User: The target is a carbohydrate kinase PfkB domain-containing protein from Vibrionaceae.

Target sequence: MMRILRIICSSGFSGSGVCRPVRRKIMTIKKRAAFIGEGMVELRGSPFGEMSQYYGGDTVNTASYLARLGKAFTEVNFVTAVGTDDLSNGMVERMQADGIRTSFVMRDEKRQPGLYMIKLDEKGERSFQYWRVDSAARAMFRHKQFSQISEQLQYSDLIYLTAISVAILMDNDRRHLRALLGKARQNNAQVVFDSNYRPSLWQIFLRQGGGI

Starting binder sequence: MDKLKSIKALVIYIILLAILPNYSPEEIESLIYEHFSGLEIKSVDVKEDEDGDRHVRVEFKDGSVVEVEILN

Backbone model:
Amino acid sequence: MMRILRIICSSGFSGSGVCRPVRRKIMTIKKRAAFIGEGMVELRGSPFGEMSQYYGGDTVNTASYLARLGKAFTEVNFVTAVGTDDLSNGMVERMQADGIRTSFVMRDEKRQPGLYMIKLDEKGERSFQYWRVDSAARAMFRHKQFSQISEQLQYSDLIYLTAISVAILMDNDRRHLRALLGKARQNNAQVVFDSNYRPSLWQIFLRQGGGI
Amino acid sequence: MDKLKSIKALVIYIILLAILPNYSPEEIESLIYEHFSGLEIKSVDVKEDEDGDRHVRVEFKDGSVVEVEILN
């Protein structure tokens, strides 16, 4: 059942004052959207049978959808870490084929992407089994390139993340995330936090640090 | 089904369109219908007030509602 969702965004973006109607003049200038989270390998099939592999995850699925729909006006970046293995290479190639920019995908030399398998129970209902305890994405803020990537992310027009994006990070990494988001808001970025279950949490997160 | 994921994409799509100065309320309404027809939308209402604030309301056939307000 869908819920009422209310989002309040800062208006640091104001091209106002133009009278009319050269609505195509800025179609060549795309907005930059950054999606921060974990991309995982998705397995579908039967254990010890044939399986198909895809990429998936809460944040990357939203990024993929918007990379297609917003192609004319949005540049969609996914911010994560994967490994250097063949599955990681395949994930990145599939993301690129879907129109996601991957220059902010970090390559961890020790870790690999998380993985999940979709299972059907006896009633045909989906369940998920995860292997993601030490995934590359959990360590993305500690990657040697993250400082450089963070400097670019603060100038995004929109930053999207979910409760899961935060949950995979260690406490110290969460402090760095909060600092990055604070700088991005100072640069007029729209920061969208998706709790999946609490529309009021979206409103709270989108407020600039001044309260109501 | 991926309906919840499509609603998240709709919200972000609305935000991205509404912060662009070259998209009118009518164009935003049209684009929502065009690209999100699979969500069984009952109505879309996009308004801009005197302060330039934009309010987007999407009602679905099951009675659920998504509202996005962009403050100028």
């Amino acid at each position: 059942m869908m819920r009422i969702l209310r989002i309040i965004c800062s208006s640091g973006f104001s091209g106002s004052g133009v009278c009319r109607p050269v609505r195509r003049k800025i179609m060549t200038i795309k907005k930059r959207a950054a999606f921060i989270g974990e991309g995982m390998v998705e397995l579908r099939g039967s254990p010890f049978g044939e399986m198909s592999q895809y990429y998936g995850g809460d944040t990357v699925n939203t990024a993929s959808y918007l990379a297609r729909l917003g192609k004319a006006f949005t540049e969609v970046n996914f911010v994560t870490a994967v490994g250097t293995d063949d599955l990681s290479n395949g994930m990145v190639e599939r993301m690129q084929a879907d129109g996601i920019r991957t220059s902010f995908v970090m390559r961890d030399e020790k870790r690999q992407p998380g993985l999940y398998m979709i299972k059907l129970d006896e009633k045909g209902e989906r369940s998920f089994q995860y292997w993601r305890v030490d995934s590359a994405a959990r360590a993305m803020f500690r990657h040697k390139q993250f400082s450089q990537i963070s400097e670019q992310l603060q100038y995004s027009d929109l930053i999207y993340l979910t409760a899961i994006s935060v949950a995979i990070l260690m406490d110290n990494d969460r402090r760095h995330l909060r600092a990055l988001l604070g700088k991005a808001r100072q640069n007029n970025a729209q920061v969208v936090f998706d709790s999946n279950y609490r529309p009021s949490l979206w409103q709270i997160f989108l407020r600039q640090g001044g309260g109501i | 089904m991926d309906k919840l994921k499509s609603i998240k994409a709709l919200v972000i799509y609305i935000i991205l369109l509404a912060i662009l100065p070259n998209y009118s309320p009518e164009e935003i309404e049209s684009l929502i219908y065009e690209h999100f027809s699979g969500l069984e939308i009952k109505s879309v209402d996009v308004k801009e007030d005197e302060d330039g604030d934009r309010h987007v309301r999407v009602e679905f056939k099951d009675g659920s509602v998504v509202e996005v307000e962009i403050l100028n």

The structures here are computed models, and every effect on binding is a prediction drawn from them, not a measurement.

Take p.Leu20Ile first. Leu20 sits in the loop after the binder's first helix, where it packs against the target's Lys31 and Phe73. What does the substitution do?

Model: It is predicted to leave binding about where it was, so the starting design remains the running best. Ile20 still rests on the target's Lys31 but no longer on Phe73. The modelled binder also shifts, and its Met1 now meets the target's Tyr65. Both side chains are nonpolar and similar in size, which probably explains why so little changes.

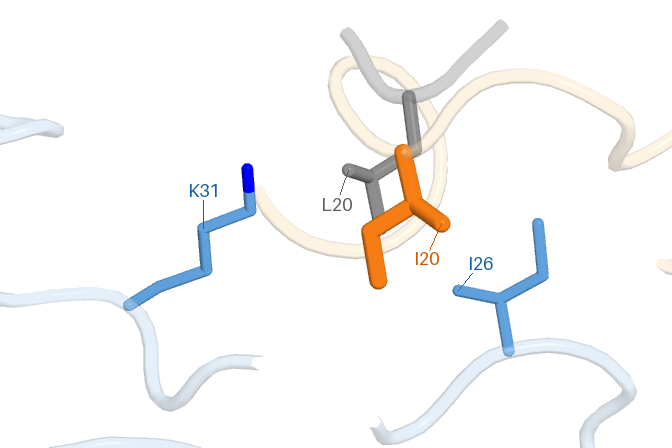
p.Leu20Ile, with the starting binder laid onto the new pose, near the target's Ile26 and Lys31; the old side chain is gray, the new one orange and the target's residues blue. These views use one predicted model apiece and draw its polar contacts as dashes; the description keeps to bonds found in a majority of the models.

User: Next, p.Ile19Gln, near the end of the same helix. Ile19 has only marginal contact with the target's Phe13 and Gln190. What happens when it becomes a polar residue?

Model: This substitution is predicted to boost binding by a large margin, and the design becomes the running best. Gln19 hydrogen-bonds to the target's Gln190 and packs against Ser11. Elsewhere, the binder's Lys8 gains contact with the target's Trp202, Tyr13 with Gly70 and Leu16 with Lys31. A likely reason is that a polar side chain suits these polar neighbors better than isoleucine, which cannot hydrogen-bond through its side chain.

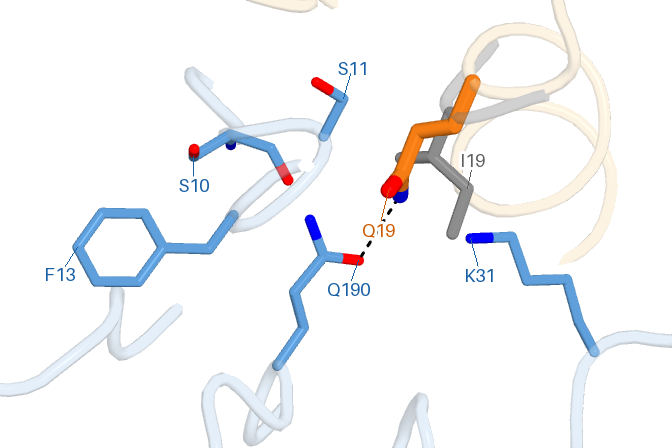
p.Ile19Gln beside the target's Ser10, Ser11, Phe13, Lys31 and Gln190.

User: Keeping Gln19, consider p.Lys5Asn near the start of the helix. Lys5 lies against the target's Asn61. Does swapping a long, charged side chain for a short, neutral one help?

Model: Binding is predicted to improve again, clearly though less dramatically, so Asn5 is carried forward. It keeps the contact with the target's Asn61 and adds one with Tyr65. There are losses too: the binder's Gln19 no longer packs against Ser11, nor Val66 against Leu5. The compact, polar asparagine may simply suit this spot better, but the contacts alone don't fully account for the gain.

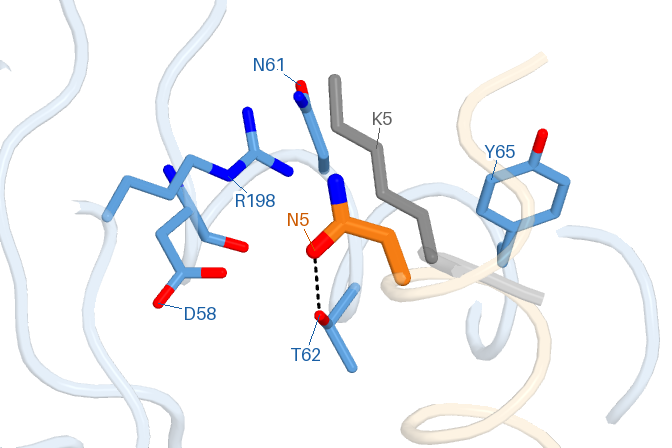
p.Lys5Asn near the target's Asp58, Asn61, Thr62, Tyr65 and Arg198.

User: Now p.Ile15Met, in the middle of the helix. In the running best, Ile15 packs against the target's Cys9. What does methionine do there?

Model: The model expects a clear boost to binding, making this the running best. Met15 keeps Cys9 and also reaches the target's Ile7, Val192 and Ile204. The probable advantage is a longer, more flexible nonpolar chain that can touch more of this largely nonpolar patch.

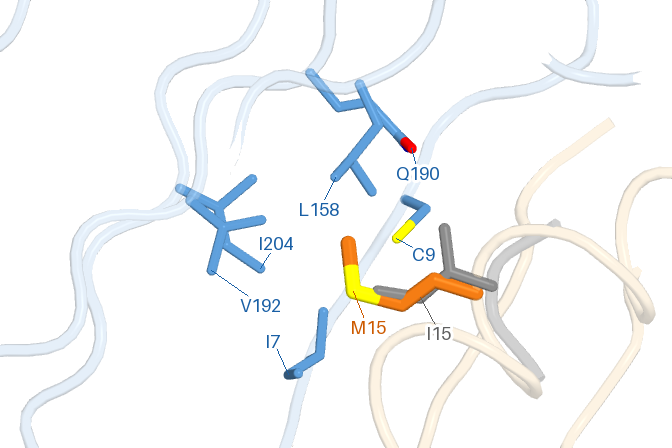
p.Ile15Met among the target's Ile7, Cys9, Leu158, Gln190, Val192 and Ile204.

User: The next design carries two substitutions together, p.Ser6Met + p.Ile12Leu, both in the first helix. Ser6 touches the target's Tyr65, while Ile12 packs against Phe35, Leu66, Leu158 and Tyr160. How does the pair fare?

Model: Together they are predicted to boost binding clearly, and both are kept in the new running best. Met6 still packs against the target's Tyr65. Leu12 retains Phe35, Leu158 and Tyr160, but exchanges Leu66 for Val192. Meanwhile, the side chain of the binder's Asn5 gains hydrogen bonds to both the side chain and the backbone of the target's Asp58. More nonpolar surface at position 6 may contribute, but the two substitutions were not modelled separately, so neither can claim the credit.

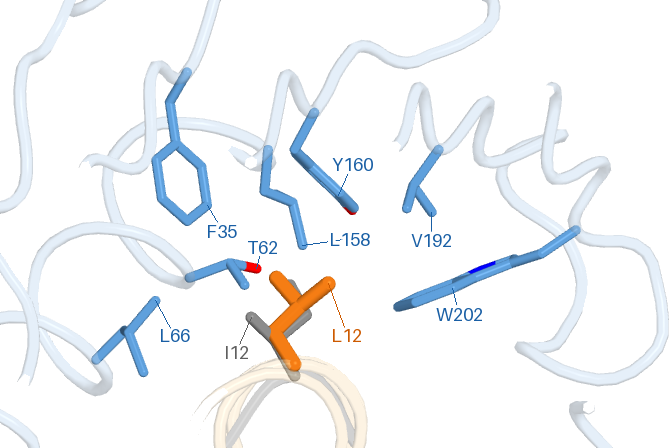
p.Ile12Leu, from the paired design, near the target's Phe35, Thr62, Leu66, Leu158, Tyr160, Val192 and Trp202.

User: What about p.Asp2Ser, at the very start of the helix? Asp2 makes only slight contact with the target's Tyr65.

Model: No real change in binding is predicted, and the running best stands. Ser2 has the same slight contact with the target's Tyr65. The substitution removes a negative charge, but with so little contact before or after, that charge probably matters little here.

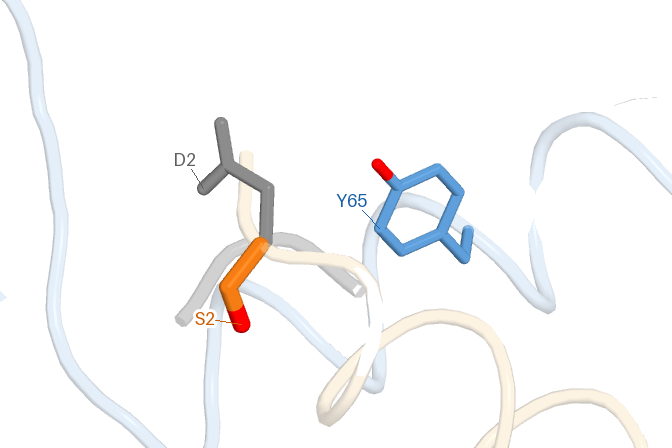
p.Asp2Ser beside the target's Tyr65.

User: Back to Asp2, then. Try p.Ile7Phe, further along the helix. Ile7 sits at the margin of the interface, just reaching the target's Met2. Could a large aromatic ring make more of the position?

Model: It makes more contacts, but predicted binding holds steady, so Ile7 stays. Phe7 packs against the target's Met2 and Pro199. The extra nonpolar contact seems to add little at this edge, perhaps because it is offset by costs the contacts don't reveal.

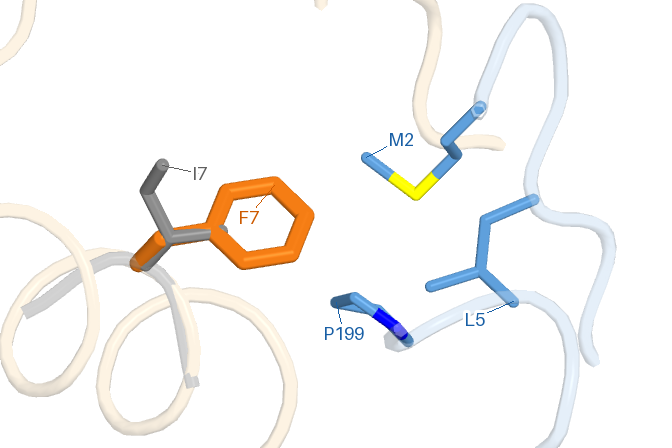
p.Ile7Phe near the target's Met2, Leu5 and Pro199.

User: At the same position, p.Ile7Leu is a much gentler substitution, starting from the same slight contact with the target's Met2. Does it behave differently?

Model: Again, the predicted binding is essentially unchanged and the running best keeps Ile7. Leu7 trades the slight contact with the target's Met2 for an equally slight one with Pro199. Since isoleucine, leucine and phenylalanine all give similar predictions, this position appears tolerant of nonpolar side chains of different sizes.

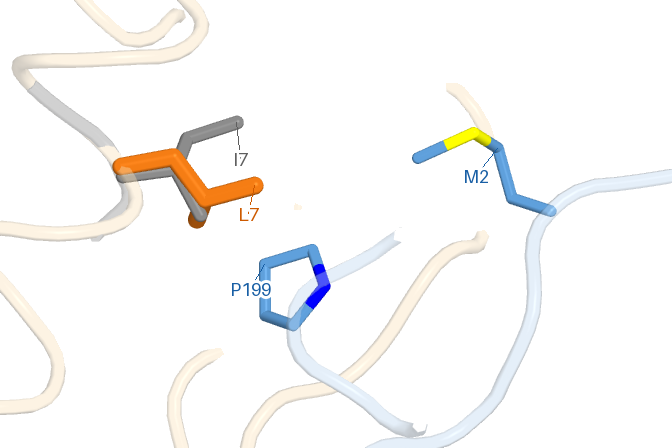
p.Ile7Leu near the target's Met2 and Pro199.

User: Consider p.Tyr23Phe, in the loop after the first helix. Tyr23 lightly touches the target's Ala72 and Phe73. The substitution keeps the ring but removes its hydroxyl group. Is that group needed?

Model: Apparently not: binding is predicted to stay level, and the running best is unchanged. Phe23 retains a light touch on the target's Phe73 but loses the one on Ala72. Tyr23 has no hydrogen bond to the target in the model, which fits the small effect of losing its hydroxyl.

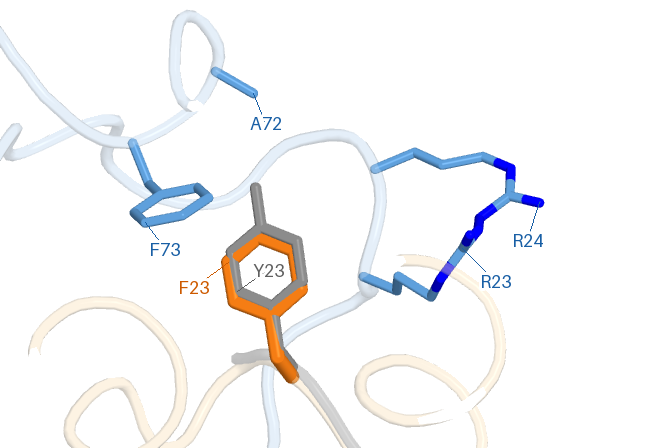
p.Tyr23Phe near the target's Arg23, Arg24, Ala72 and Phe73.

User: Next is p.His35Ala, in the binder's second helix. His35 packs against the target's Leu69. What follows from cutting the side chain down to a methyl group?

Model: This substitution is predicted to diminish binding severely, so His35 is retained. Ala35 has only a trace of contact with the target's Leu69. Further away, Asn5 loses its hydrogen bonds to the target's Asp58, and Lys8 loses its salt bridge with that residue. New contacts appear, with the binder's Asp2 hydrogen-bonding to Tyr65 and Met6 reaching Leu69, but they don't make up the difference. Alanine is probably too small to fill histidine's place, though the distant losses may matter as well.

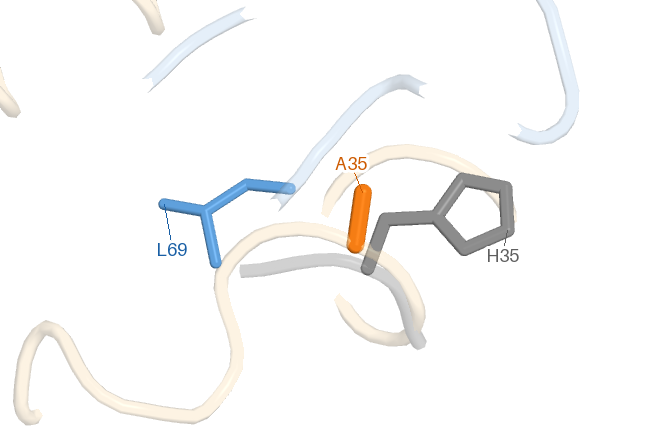
p.His35Ala, with the previous binder laid onto the new pose, beside the target's Leu69.

User: Return to position 19 with p.Gln19Leu. In the running best, Gln19 packs against the target's Ser11 and hydrogen-bonds to Gln190. Can leucine, of similar size but nonpolar, take over?

Model: It is predicted to weaken binding greatly, and Gln19 stays. Leu19 is left with slight contact with the target's Lys31. The modelled pose shifts, and the binder's Ile70 also loses its packing against Ser11. The likely problem is polarity: leucine's side chain cannot replace the hydrogen bond to Gln190.

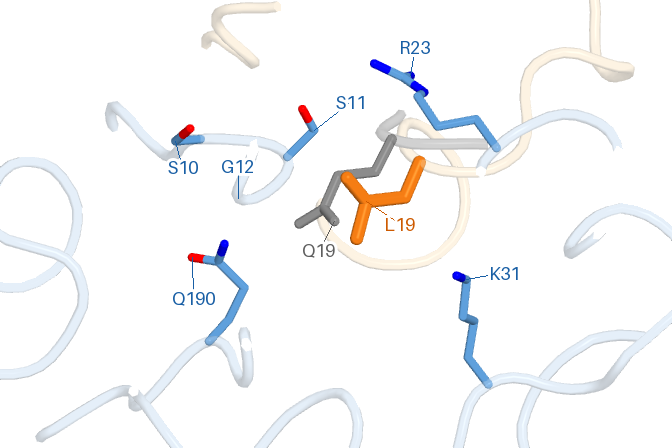
p.Gln19Leu near the target's Ser10, Ser11, Gly12, Arg23, Lys31 and Gln190.

User: Now p.Ala9Glu, in the first helix. Ala9 is a small residue packed against the target's Tyr65. What if it becomes large and negatively charged?

Model: A large drop in binding is predicted, so Ala9 remains in the running best. Glu9 actually touches more of the target, packing against both Tyr65 and Leu66. However, the binder's Asn5 loses its hydrogen bonds to Asp58 and its contact with Asn61. New contacts from Leu4 to the target's Arg198, Leu16 to Ala33 and Gln19 to Lys31 don't compensate. A bulky charged group is probably a poor match for the space beside Tyr65 and Leu66.

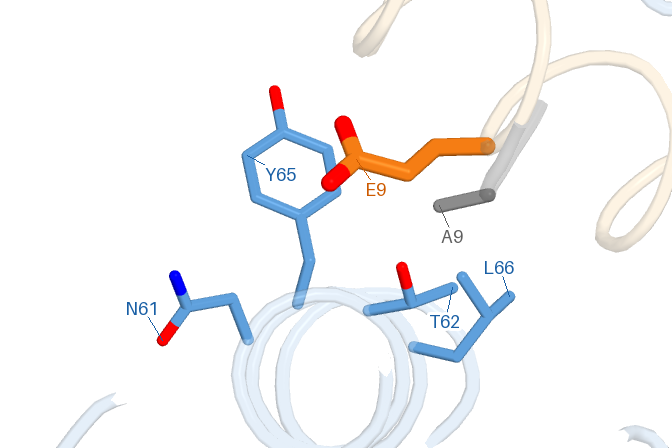
p.Ala9Glu near the target's Asn61, Thr62, Tyr65 and Leu66.

User: Position 19 again, this time p.Gln19Asn. Gln19 packs against the target's Ser11 and hydrogen-bonds to Gln190. Asparagine has the same amide group on a shorter side chain. Is that enough?

Model: Binding is predicted to diminish, though less than with leucine, and Gln19 is kept. Asn19 still packs against the target's Ser11 but loses the hydrogen bond to Gln190. The backbone of the binder's Leu71 gains a hydrogen bond to Ser11, without rescuing the design. Length seems to matter as well as polarity: the shorter side chain probably falls short of Gln190.

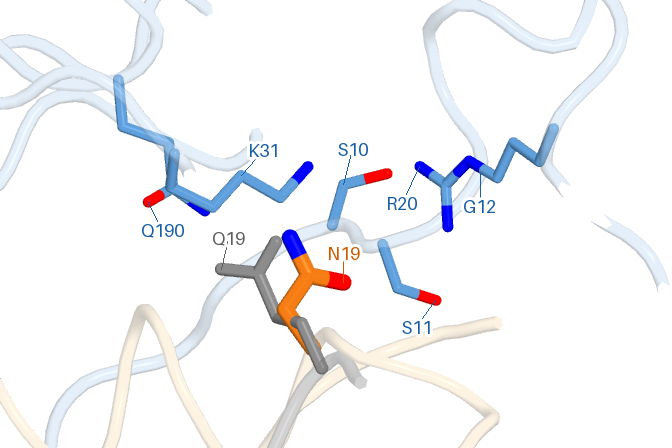
p.Gln19Asn near the target's Ser10, Ser11, Gly12, Arg20, Lys31 and Gln190.

User: Consider p.Lys8Asn in the first helix. Lys8 forms salt bridges with the target's Asp58 and Asp194 and packs against Trp202. How costly is losing the positive charge?

Model: Surprisingly, not very: predicted binding is about the same, and the running best keeps Lys8. Asn8 replaces the salt bridges with a single hydrogen bond to the target's Asp194. The binder's Val11 and Val68 gain contact with Ile7, while Ser64 loses its hydrogen bond to the backbone of Met2. The retained polar link to Asp194 and the new nonpolar contacts may offset the lost charge.

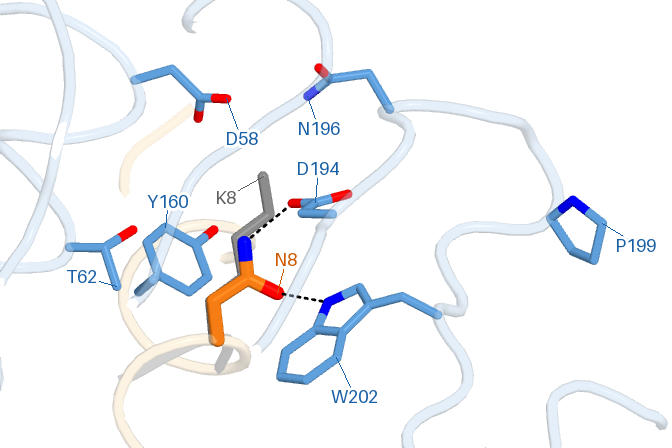
p.Lys8Asn near the target's Asp58, Thr62, Tyr160, Asp194, Asn196, Pro199 and Trp202.

User: And p.Leu12His, at the center of the helix? Leu12 packs against the target's Phe35, Leu158, Tyr160 and Val192.

Model: Here binding is predicted to diminish clearly, leaving Leu12 in place. His12 keeps the target's Phe35, Leu158 and Tyr160 but loses Val192. Nearby, Lys8 and Val11 both lose Trp202, and Met15 loses Ile204. A more polar ring is probably less at home than leucine in this mostly nonpolar pocket.

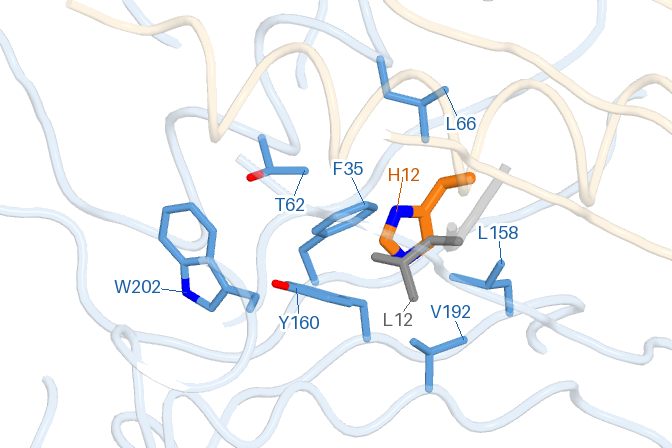
p.Leu12His near the target's Phe35, Thr62, Leu66, Leu158, Tyr160, Val192 and Trp202.

User: Which design stands as the overall best?

Model: It is the one carrying p.Lys5Asn + p.Ser6Met + p.Ile12Leu + p.Ile15Met + p.Ile19Gln, and its predicted binding is far stronger than that of the starting design.

Final binder sequence: MDKLNMIKALVLYIMLLAQLPNYSPEEIESLIYEHFSGLEIKSVDVKEDEDGDRHVRVEFKDGSVVEVEILN

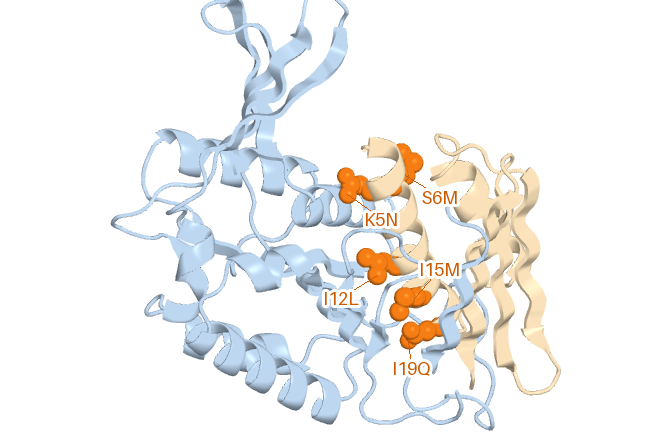
The whole final complex, with the target in pale blue, the binder in pale orange and the side chains that differ from the start as orange spheres.

User: So what does this target want from a binder?

Model: The predictions favor a first helix with a nonpolar center and selected polar contacts around it. Positions 12 and 15 face the target's nonpolar patch around Phe35, Leu158 and Val192. Leucine is favored over histidine at 12, and flexible methionine over isoleucine at 15. Position 9 should stay small beside Tyr65; a large, charged glutamate is best avoided.

At position 19, the side chain should be both polar and long enough to hydrogen-bond to Gln190: glutamine is favored over asparagine, isoleucine and leucine. Asparagine suits position 5, near Asp58 and Asn61. Methionine at position 6 is promising, but its share of the paired gain remains unknown. In the second helix, His35 is worth keeping against Leu69, since trimming it to alanine is predicted to be costly.

The binder's third strand also pairs its backbone with the target's edge from Arg3 to Ser11, so that strand is worth preserving, although no substitution tested it. Positions 2, 7, 8, 20 and 23 tolerated the substitutions tried, which makes them less promising places to seek large gains. More contacts alone are no guarantee: Phe7 and Glu9 both gained some without any predicted benefit.